# Editing a nanobody against a DUF302 protein

The target is a DUF302 domain-containing protein from Actinomycetota.

Target sequence: MEAIEKFVDGDIATVEPRVREELVKRGFGVLTEIDVAATLKAKIGVERNPLKILGACNPGFANRALEADPTVALMMPCNVVLSQEGNQVRISAVDPTMMMDSPGMKALADEAVELLRAAVSAV

Starting nanobody, numbered sequentially along the chain: QVQLVESGGSLVQPGGSLRLSCAASGRTSNILLMGWFRQAPGKEREFVAAITWIIGSTNYADSAKGRFTLSRDNTKNTVYLQMNSLKPDDTAVYYCAALVVLRRYDEYESEYYWGQGTQVTVSS

Here is the predicted structure of the unmutated complex.
Amino acid sequence: MEAIEKFVDGDIATVEPRVREELVKRGFGVLTEIDVAATLKAKIGVERNPLKILGACNPGFANRALEADPTVALMMPCNVVLSQEGNQVRISAVDPTMMMDSPGMKALADEAVELLRAAVSAV
Amino acid sequence: QVQLVESGGSLVQPGGSLRLSCAASGRTSNILLMGWFRQAPGKEREFVAAITWIIGSTNYADSAKGRFTLSRDNTKNTVYLQMNSLKPDDTAVYYCAALVVLRRYDEYESEYYWGQGTQVTVSS
Repeated sequence: MEAIEKFVDGDIATVEPRVREELVKRGFGVLTEIDVAATLKAKIGVERNPLKILGACNPGFANRALEADPTVALMMPCNVVLSQEGNQVRISAVDPTMMMDSPGMKALADEAVELLRAAVSAV
Repeated sequence: QVQLVESGGSLVQPGGSLRLSCAASGRTSNILLMGWFRQAPGKEREFVAAITWIIGSTNYADSAKGRFTLSRDNTKNTVYLQMNSLKPDDTAVYYCAALVVLRRYDEYESEYYWGQGTQVTVSS
């Protein structure tokens, strides 16, 4: 499976606004977020490198996907993960084509992949 | 490889309306989305609105929501930006943009192509 991934210099606090901006330009809004490092520290006292999960959504794609198969909701939204790795942030995104195996949805899923890849590449 | 031609920019009074259009020509089969950006004097170019090509969904900057409507002609590679309730802060050069998939060494990349810009001035 080909991952959508990029390493960007800096810390998550600096990189995340750029990620959100590039996602919006390509039709993906951020609907949810989870600060995993803060949550693990609060819940079980574990220290780890910063990690944040952003739930990105292209509403048009989401609506069309749900019309084709309501069970795709189990895989929504598309996660974009920011992981602090030394002086860099690793940006990783889920491949939206994994959500669809319906006739006629391949072109929509392929466009969603390319839009998401373009957003990550532009950070 | 893709050419974009804007039209419709004009001088209007506050509260007025304008409709911008942009036609794409050339190698248009690889367009992922088309839309509009704007650049006011002394500011960076900013996103206004876009429509994703196959999916067909529209997305707007906060400053445009509720006032601007992006639409397209399904039989042409043309998009329209209907701008209502215009304010002096909307004064800018409006650029049509197309995000296009490119092939490079068996990899896909994408790049924005830009039109020449059309001036919108909102002044009393």

All structures here are computer models, and every effect on binding is predicted from them rather than measured.

## Candidate 1

Q: The binder's Leu32, in CDR1, rests against target Glu114 and Leu115, while its Ser110, in CDR3, grazes target Ala118. What happens with valine in place of each?

A: Predicted binding is essentially unchanged, and the starting design remains the parent sequence. Val32 loses target Leu115, but Val110 settles against Ala118. Binder Leu33 gains target Arg26 and Leu115, and binder Leu99 gains Ala118. The gains and the loss may cancel.

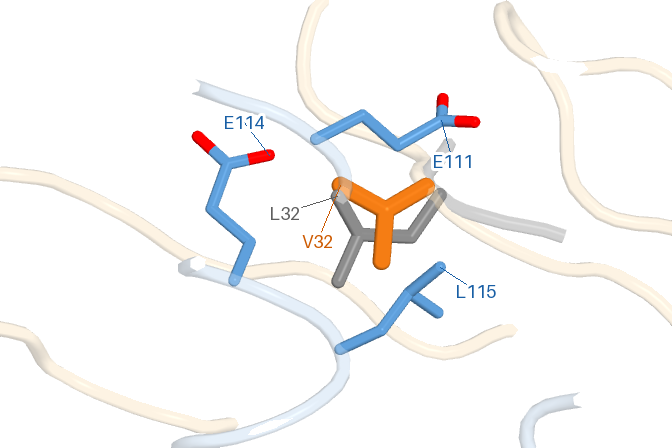
Valine (orange) in place of Leu32 (gray), with target Glu111, Glu114 and Leu115 (blue). Each close-up shows one of several predicted models, with close polar atoms joined by dashes; the text goes by what most predictions agree on, which may be fewer bonds.

## Candidate 2

Q: What about isoleucine in place of Leu32, which touches target Glu114 and Leu115, with aspartate in place of the binder's Glu111, which has no lasting contact?

A: The modelled interface improves, and both edits enter the parent sequence. Ile32 keeps both contacts and adds target Glu111. Binder Leu33 again gains target Arg26 and Leu115, while binder Ile55 loses a backbone hydrogen bond to target Arg64. Asp111 stays out of steady contact, so isoleucine's different branching may suit this helix, though neither edit is tested alone.

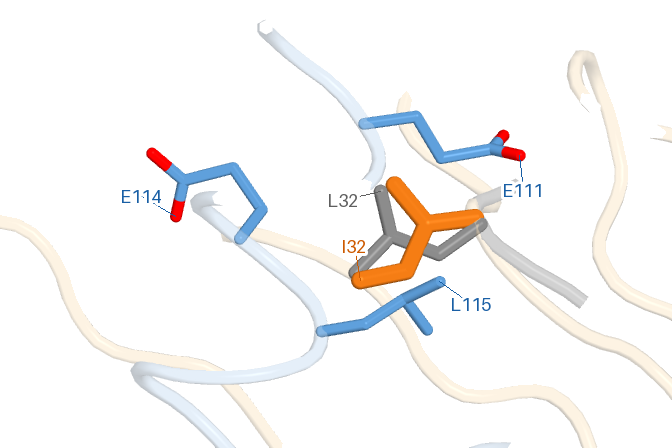
Isoleucine in place of Leu32, with target Glu111, Glu114 and Leu115.

## Candidate 3

Q: In CDR2, the binder's Thr52 lies against target Leu115. How does glutamine in place of Thr52 fare?

A: It is predicted to weaken binding greatly and is dropped. No reliable bound arrangement emerges, so there are no new contacts to inspect. The longer side chain may fit poorly among its present neighbours in the loop.

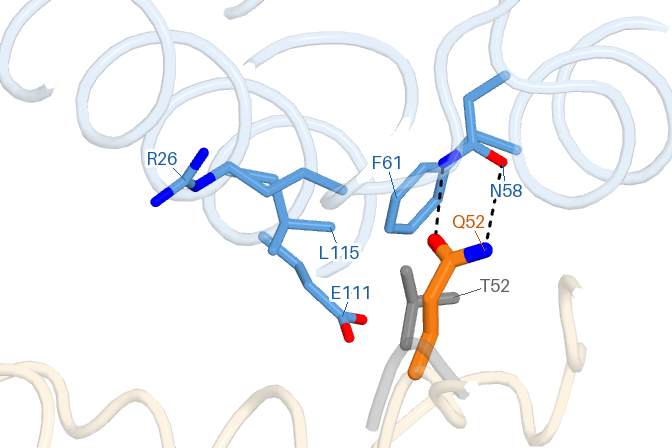
Glutamine in place of Thr52, with target Arg26, Asn58, Phe61, Glu111 and Leu115.

## Candidate 4

Q: Binder Thr52 touches target Leu115. Binder Ile54 covers target Ala107, Leu108 and Glu111, and its backbone hydrogen-bonds to that glutamate. What follows from leucine in place of Thr52 and arginine in place of Ile54?

A: This is a far poorer predicted binder, with no trustworthy placement, and the parent sequence stands. A long, charged arginine may suit the nonpolar alanine and leucine badly, but either edit could be responsible.

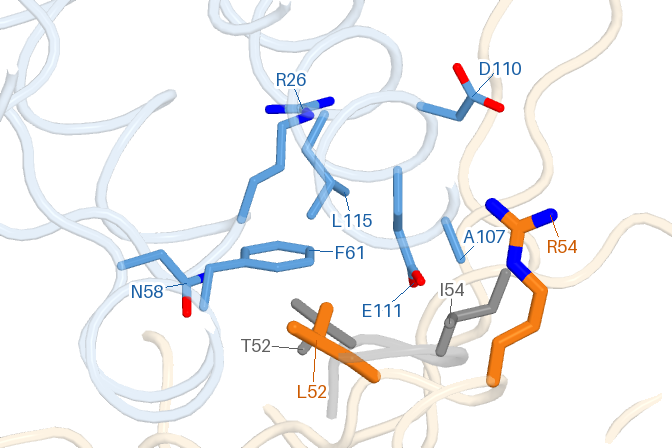
Leucine in place of Thr52 and arginine in place of Ile54, with target Asn58, Ala107, Glu111 and Leu115.

## Candidate 5

Q: Binder Ile55 nestles among target Asn58, Gly60, Phe61, Leu108, Glu111 and Ala112, and Tyr108 in CDR3 leans on target Arg117. What do threonine in place of Ile55 and tryptophan in place of Tyr108 do?

A: The pair is far inferior by the score and is set aside. Its position on the target is uncertain. Threonine keeps isoleucine's branching but is smaller and more polar, so it may fill this largely nonpolar site poorly. The bulkier tryptophan could also contribute.

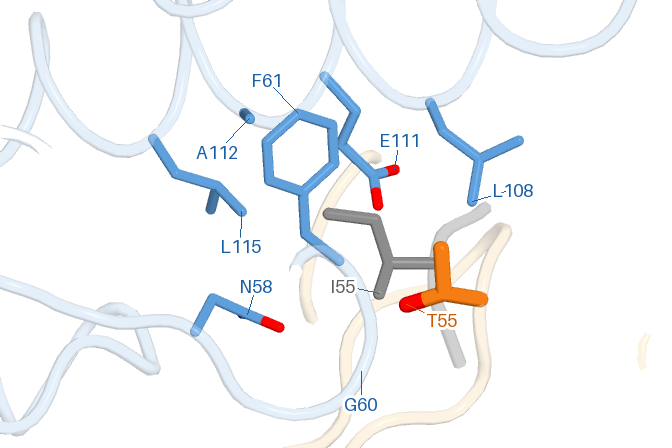
Threonine in place of Ile55, overlaid on the parent's pose, with target Asn58, Phe61, Leu108 and Ala112.

## Candidate 6

Q: The binder's Tyr112, in CDR3, lies against target Arg26. Does phenylalanine in place of Tyr112 matter?

A: Yes, it is predicted to strengthen binding and joins the parent sequence. The ring still meets Arg26, which binder Leu99 now touches too. This single edit shows that the hydroxyl is dispensable in the model, and removing it may let both side chains gather around arginine's long stem.

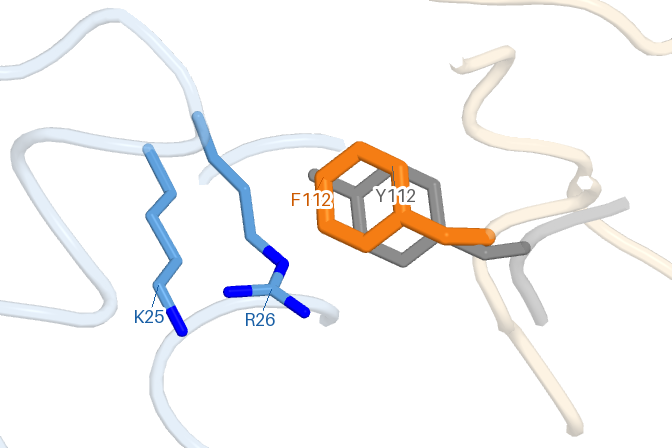
Phenylalanine in place of Tyr112, with target Lys25 and Arg26.

## Candidate 7

Q: Binder Ile55 occupies the site around target Phe61 and Ala112. Binder Tyr108 now touches target Glu114 and Arg117 and hydrogen-bonds to the Ala118 backbone. What comes of asparagine in place of Ile55 and phenylalanine in place of Tyr108?

A: The modelled interface deteriorates sharply, and neither edit is kept. Asn55 hydrogen-bonds to target Asn58 and the Gly60 backbone but loses Phe61 and Ala112. Phe108 stays against the helix without its hydrogen bond. Binder Ile32 loses target Glu111 and binder Ser57 its bond to Asn58, although binder Arg103 gains Glu114. The new polar bonds apparently cannot repay these losses.

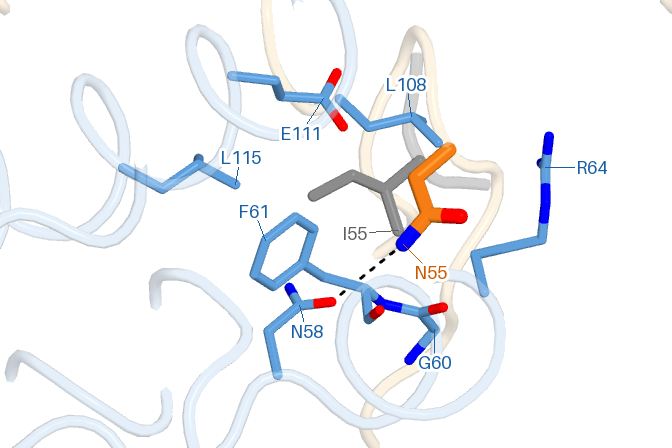
Asparagine in place of Ile55, with target Asn58, Gly60, Phe61 and Leu108.

## Candidate 8

Q: Binder Ile54 holds target Ala107, Leu108 and Glu111, and Asn59 in CDR2 hydrogen-bonds to the backbone of target Val24. What if the binder has proline in place of Ile54 and histidine in place of Asn59?

A: The result is a much poorer predicted binder and is discarded. It docks differently: Pro54 just brushes target Asn79, while His59 touches target Leu51 and hydrogen-bonds to Ser83 and Arg90. Proline restricts the backbone and lacks an amide hydrogen, which may undo the original grip on Glu111.

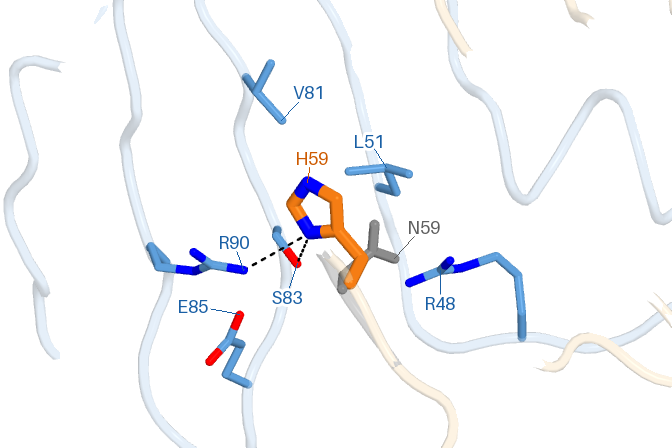
Histidine in place of Asn59, with the parent overlaid, near target Leu51, Ser83 and Arg90.

## Candidate 9

Q: Binder Thr52 meets target Leu115, and binder Tyr108 engages target Glu114, Arg117 and Ala118. How do isoleucine in place of Thr52 and phenylalanine in place of Tyr108 perform?

A: Together they are predicted to weaken binding severely, so the parent sequence stays. No dependable complex is found. Each edit removes a hydroxyl, including the one that probably bonds to the Ala118 backbone, but their effects cannot be separated.

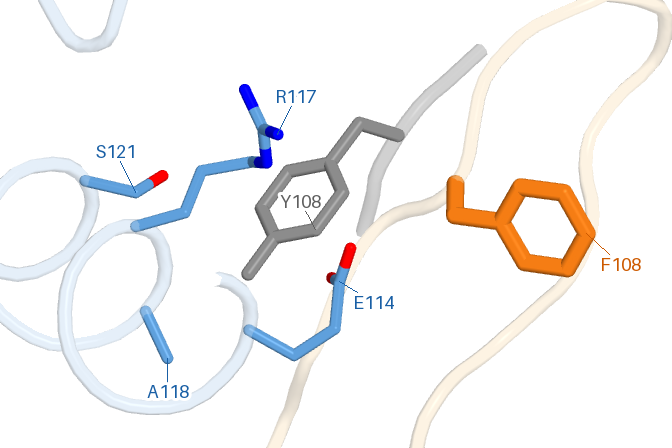
Phenylalanine in place of Tyr108, overlaid on the parent's pose, with target Glu114, Arg117, Ala118 and Ser121.

## Candidate 10

Q: Binder Ile32 spans target Glu111, Glu114 and Leu115, while binder Asp111 has no stable partner. What is the effect of leucine in place of Ile32 and tyrosine in place of Asp111?

A: The candidate is inferior by the score and is not retained. Leu32 loses target Glu111, and Tyr111 finds no steady contact. Binder Thr52, Tyr108 and Phe112 gain target Glu111, Ser121 and Lys25 respectively, but binder Ile54 loses Leu108 and Ile55 loses Asn58. The lost packing may outweigh the additions.

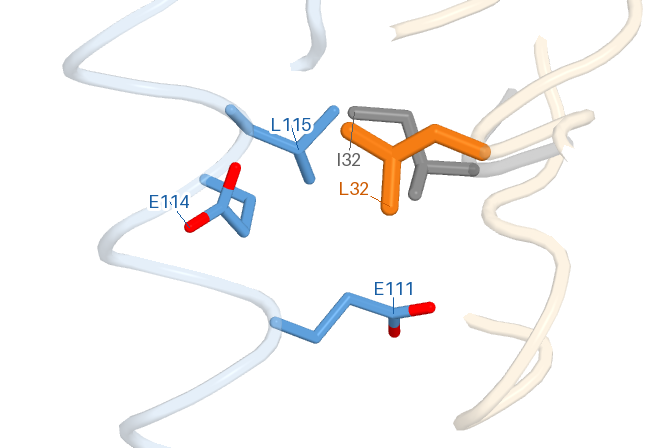
Leucine in place of Ile32, with target Glu111, Glu114 and Leu115.

## Candidate 11

Q: Binder Thr52 rests on target Leu115, and the backbone of neighbouring Trp53 hydrogen-bonds to target Glu111. What happens with glutamine in place of Thr52 and arginine in place of Trp53?

A: This is a better predicted binder and becomes the parent sequence. Gln52 keeps Leu115 and hydrogen-bonds to target Asn58, which binder Ile55 and Ser57 release. Arg53 only grazes target Glu111, and binder Ile32 loses it.

Glutamine alone fares very badly in candidate 3, so context matters. Replacing the bulky tryptophan may let the loop accommodate it, and a positive charge may suit the nearby glutamates. The parent sequence has also gained Phe112 since then, so the comparison is imperfect.

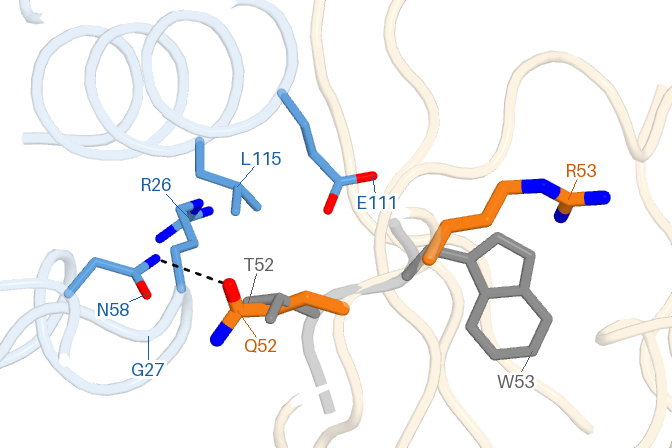
Glutamine in place of Thr52 and arginine in place of Trp53, with target Asn58, Glu111 and Leu115.

## Candidate 12

Q: Binder Ile54 sits on target Ala107, Leu108 and Glu111, while Val101 in CDR3 skims target Glu114. What about asparagine in place of Ile54 and tyrosine in place of Val101?

A: The modelled interface deteriorates greatly, and both edits are dropped. The binder shifts, neither new residue holds a contact, and binder Tyr108 leaves target Arg117. Losing a hydrophobic anchor at position 54 is a plausible cause, though tyrosine may share the blame.

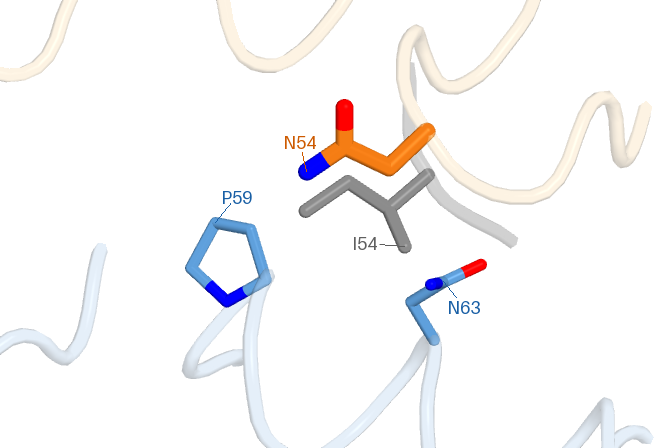
Asparagine in place of Ile54, with the parent overlaid, near target Pro59 and Asn63.

## Candidate 13

Q: What does serine in place of Ile54 do by itself, at that same patch of target Ala107, Leu108 and Glu111?

A: It is predicted to weaken binding substantially, leaving the parent sequence unchanged. Ser54 hydrogen-bonds to Glu111 through both backbone and side chain, but isoleucine's packing disappears. Binder Ile55 also loses target Glu111 and Ala112, while gaining Arg64, and binder Tyr108 adds a bond to the target's Glu114 backbone. This isolated edit suggests that nonpolar bulk at position 54 both grips the helix and seats its neighbour.

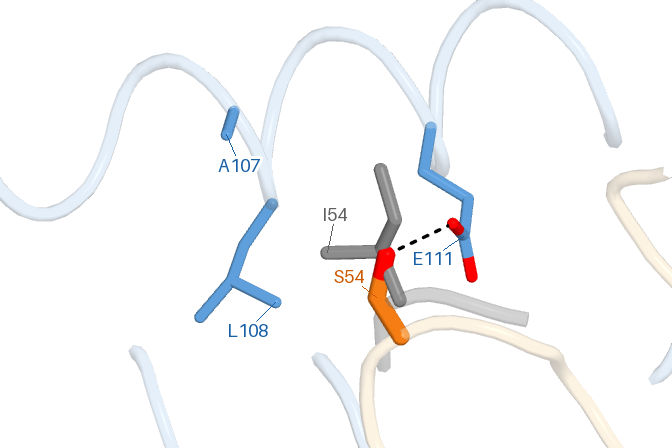
Serine in place of Ile54, with target Ala107, Leu108 and Glu111.

## Candidate 14

Q: Binder Ile32 touches target Glu114 and Leu115, and binder Asn59 bonds to the target's Val24 backbone. How do histidine in place of Ile32 and leucine in place of Asn59 fare?

A: By the score they are far inferior, and neither is carried forward. The binder cannot be placed with confidence. Leucine's side chain cannot make asparagine's hydrogen bond, and histidine's polar ring may sit poorly on Leu115. Either could matter.

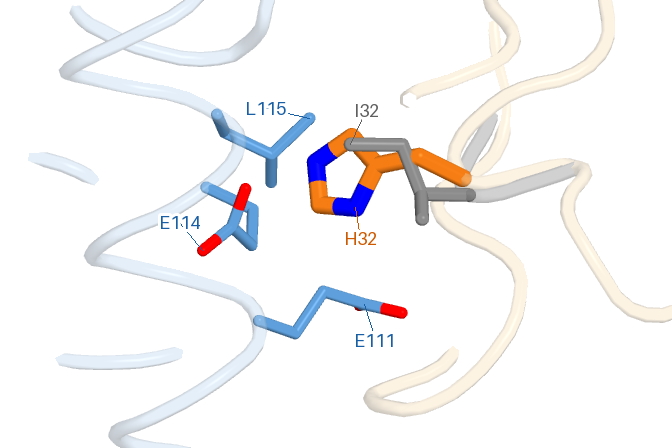
Histidine in place of Ile32, overlaid on the parent's pose, with target Glu111, Glu114 and Leu115.

## Candidate 15

Q: Together, binder Ile54 and Ile55 cover target Gly60, Phe61, Ala107, Leu108, Glu111 and Ala112. What results from tyrosine in place of each?

A: A far poorer predicted binder results, and it is rejected. With no convincing complex, the reason is a guess: the large rings may not fit where compact isoleucines meet the target's helices.

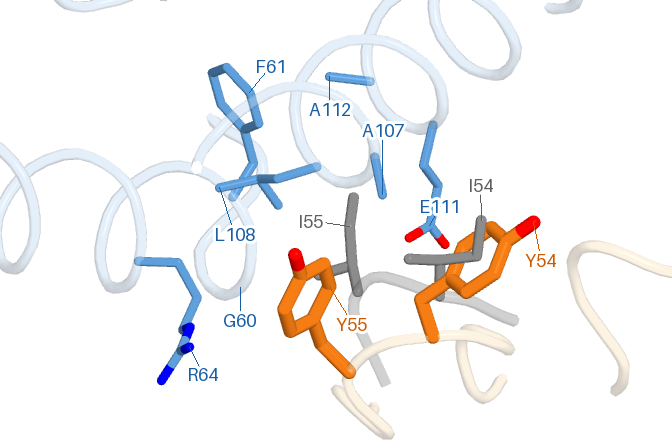
Tyrosine in place of both Ile54 and Ile55, with target Phe61, Arg64, Leu108 and Glu111.

## Candidate 16

Q: The binder's Leu33, in CDR1, bridges target Arg26 and Leu115. What does tyrosine in place of Leu33 change?

A: The edit is predicted to weaken binding greatly and is not kept. No clear binding arrangement remains. As the only edit, it accounts for the decline, perhaps because a rigid, hydroxyl-tipped ring crowds a space suited to leucine.

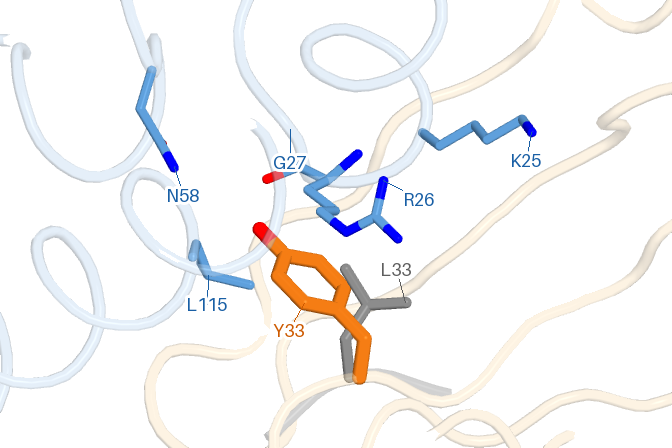
Tyrosine in place of Leu33, overlaid on the parent's pose, with target Arg26, Asn58 and Leu115.

## Candidate 17

Q: Binder Arg53 lightly touches target Glu111, while binder Ile54 presses on it and on target Ala107 and Leu108. What follows from asparagine in place of Arg53 and tyrosine in place of Ile54?

A: The candidate is far inferior by the score, so the parent sequence holds. Its placement is too uncertain for contacts to explain why, but the result fits a preference for isoleucine at position 54 without isolating it.

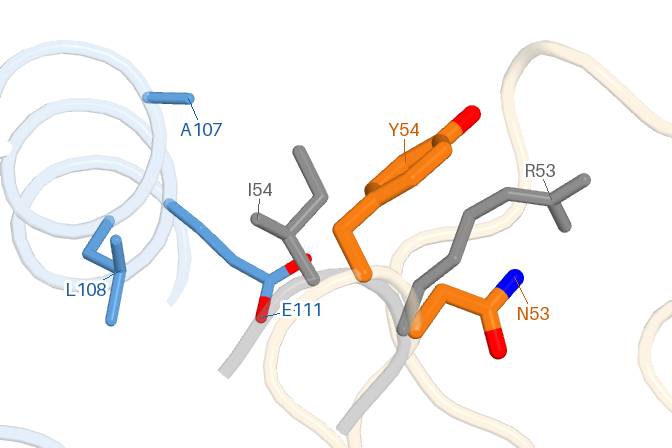
Asparagine in place of Arg53 and tyrosine in place of Ile54, overlaid on the parent's pose, with target Ala107, Leu108 and Glu111.

## Candidate 18

Q: Binder Ile32 meets target Glu114 and Leu115, and binder Ile55 tucks in by target Gly60, Phe61, Leu108, Glu111 and Ala112. What about asparagine in place of Ile32 and phenylalanine in place of Ile55?

A: This is a much poorer predicted binder, without a reliable docking position, and the edits are discarded. Phenylalanine is hydrophobic but may have an unsuitable shape, while asparagine offers Leu115 less nonpolar surface.

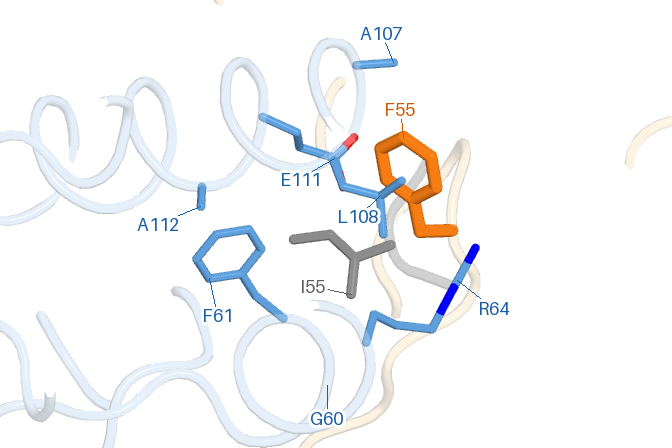
Phenylalanine in place of Ile55, overlaid on the parent's pose, with target Gly60, Phe61, Leu108 and Ala112.

## The resulting design and its lessons

Candidate 11 is the best overall, a far better predicted binder than the start, with a confidently modelled interface. It carries isoleucine in place of Leu32, glutamine in place of Thr52, arginine in place of Trp53, aspartate in place of Glu111 and phenylalanine in place of Tyr112.

Final sequence: QVQLVESGGSLVQPGGSLRLSCAASGRTSNIILMGWFRQAPGKEREFVAAIQRIIGSTNYADSAKGRFTLSRDNTKNTVYLQMNSLKPDDTAVYYCAALVVLRRYDEYESDFYWGQGTQVTVSS

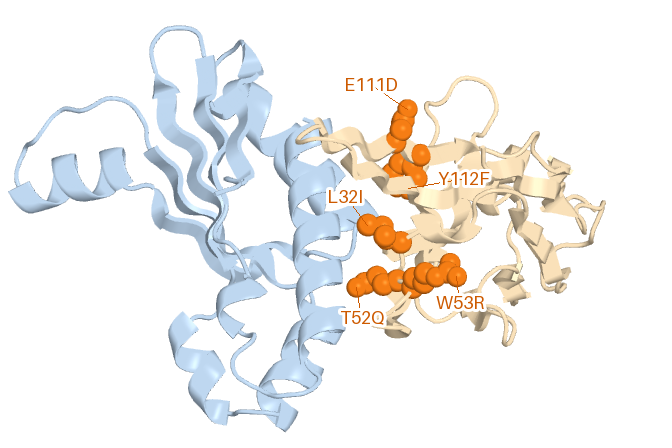
The final complex, with the target pale blue, the binder pale orange and side chains that differ from the start as orange spheres.

The predictions favor branched, nonpolar side chains at the heart of the interface. Binder Ile54 and Ile55 cover the patch around target Phe61, Ala107, Leu108 and Ala112, with their backbones bonded to target Glu111. Binder Ile32 and Leu33 close around target Leu115.

Around this core, the models favor nonpolar groups against long, basic side chains: framework Phe37 and Phe47 on target Lys25, and binder Leu33, Leu99 and Phe112 on target Arg26. Polar groups have specific partners. Binder Asn59 and Tyr108 bond to the target backbone at Val24 and Ala118, and binder Gln52, favored only alongside Arg53, bonds to target Asn58. Binder Arg103 forms salt bridges with target Glu2 and Glu114, despite the like charge of target Arg117 nearby.

The predictions argue against trading core packing for extra hydrogen bonds, or putting aromatic rings at binder positions 33, 54 and 55. Much of that evidence comes from paired edits, but every candidate that replaces Ile54 or Ile55 is predicted to bind far more weakly.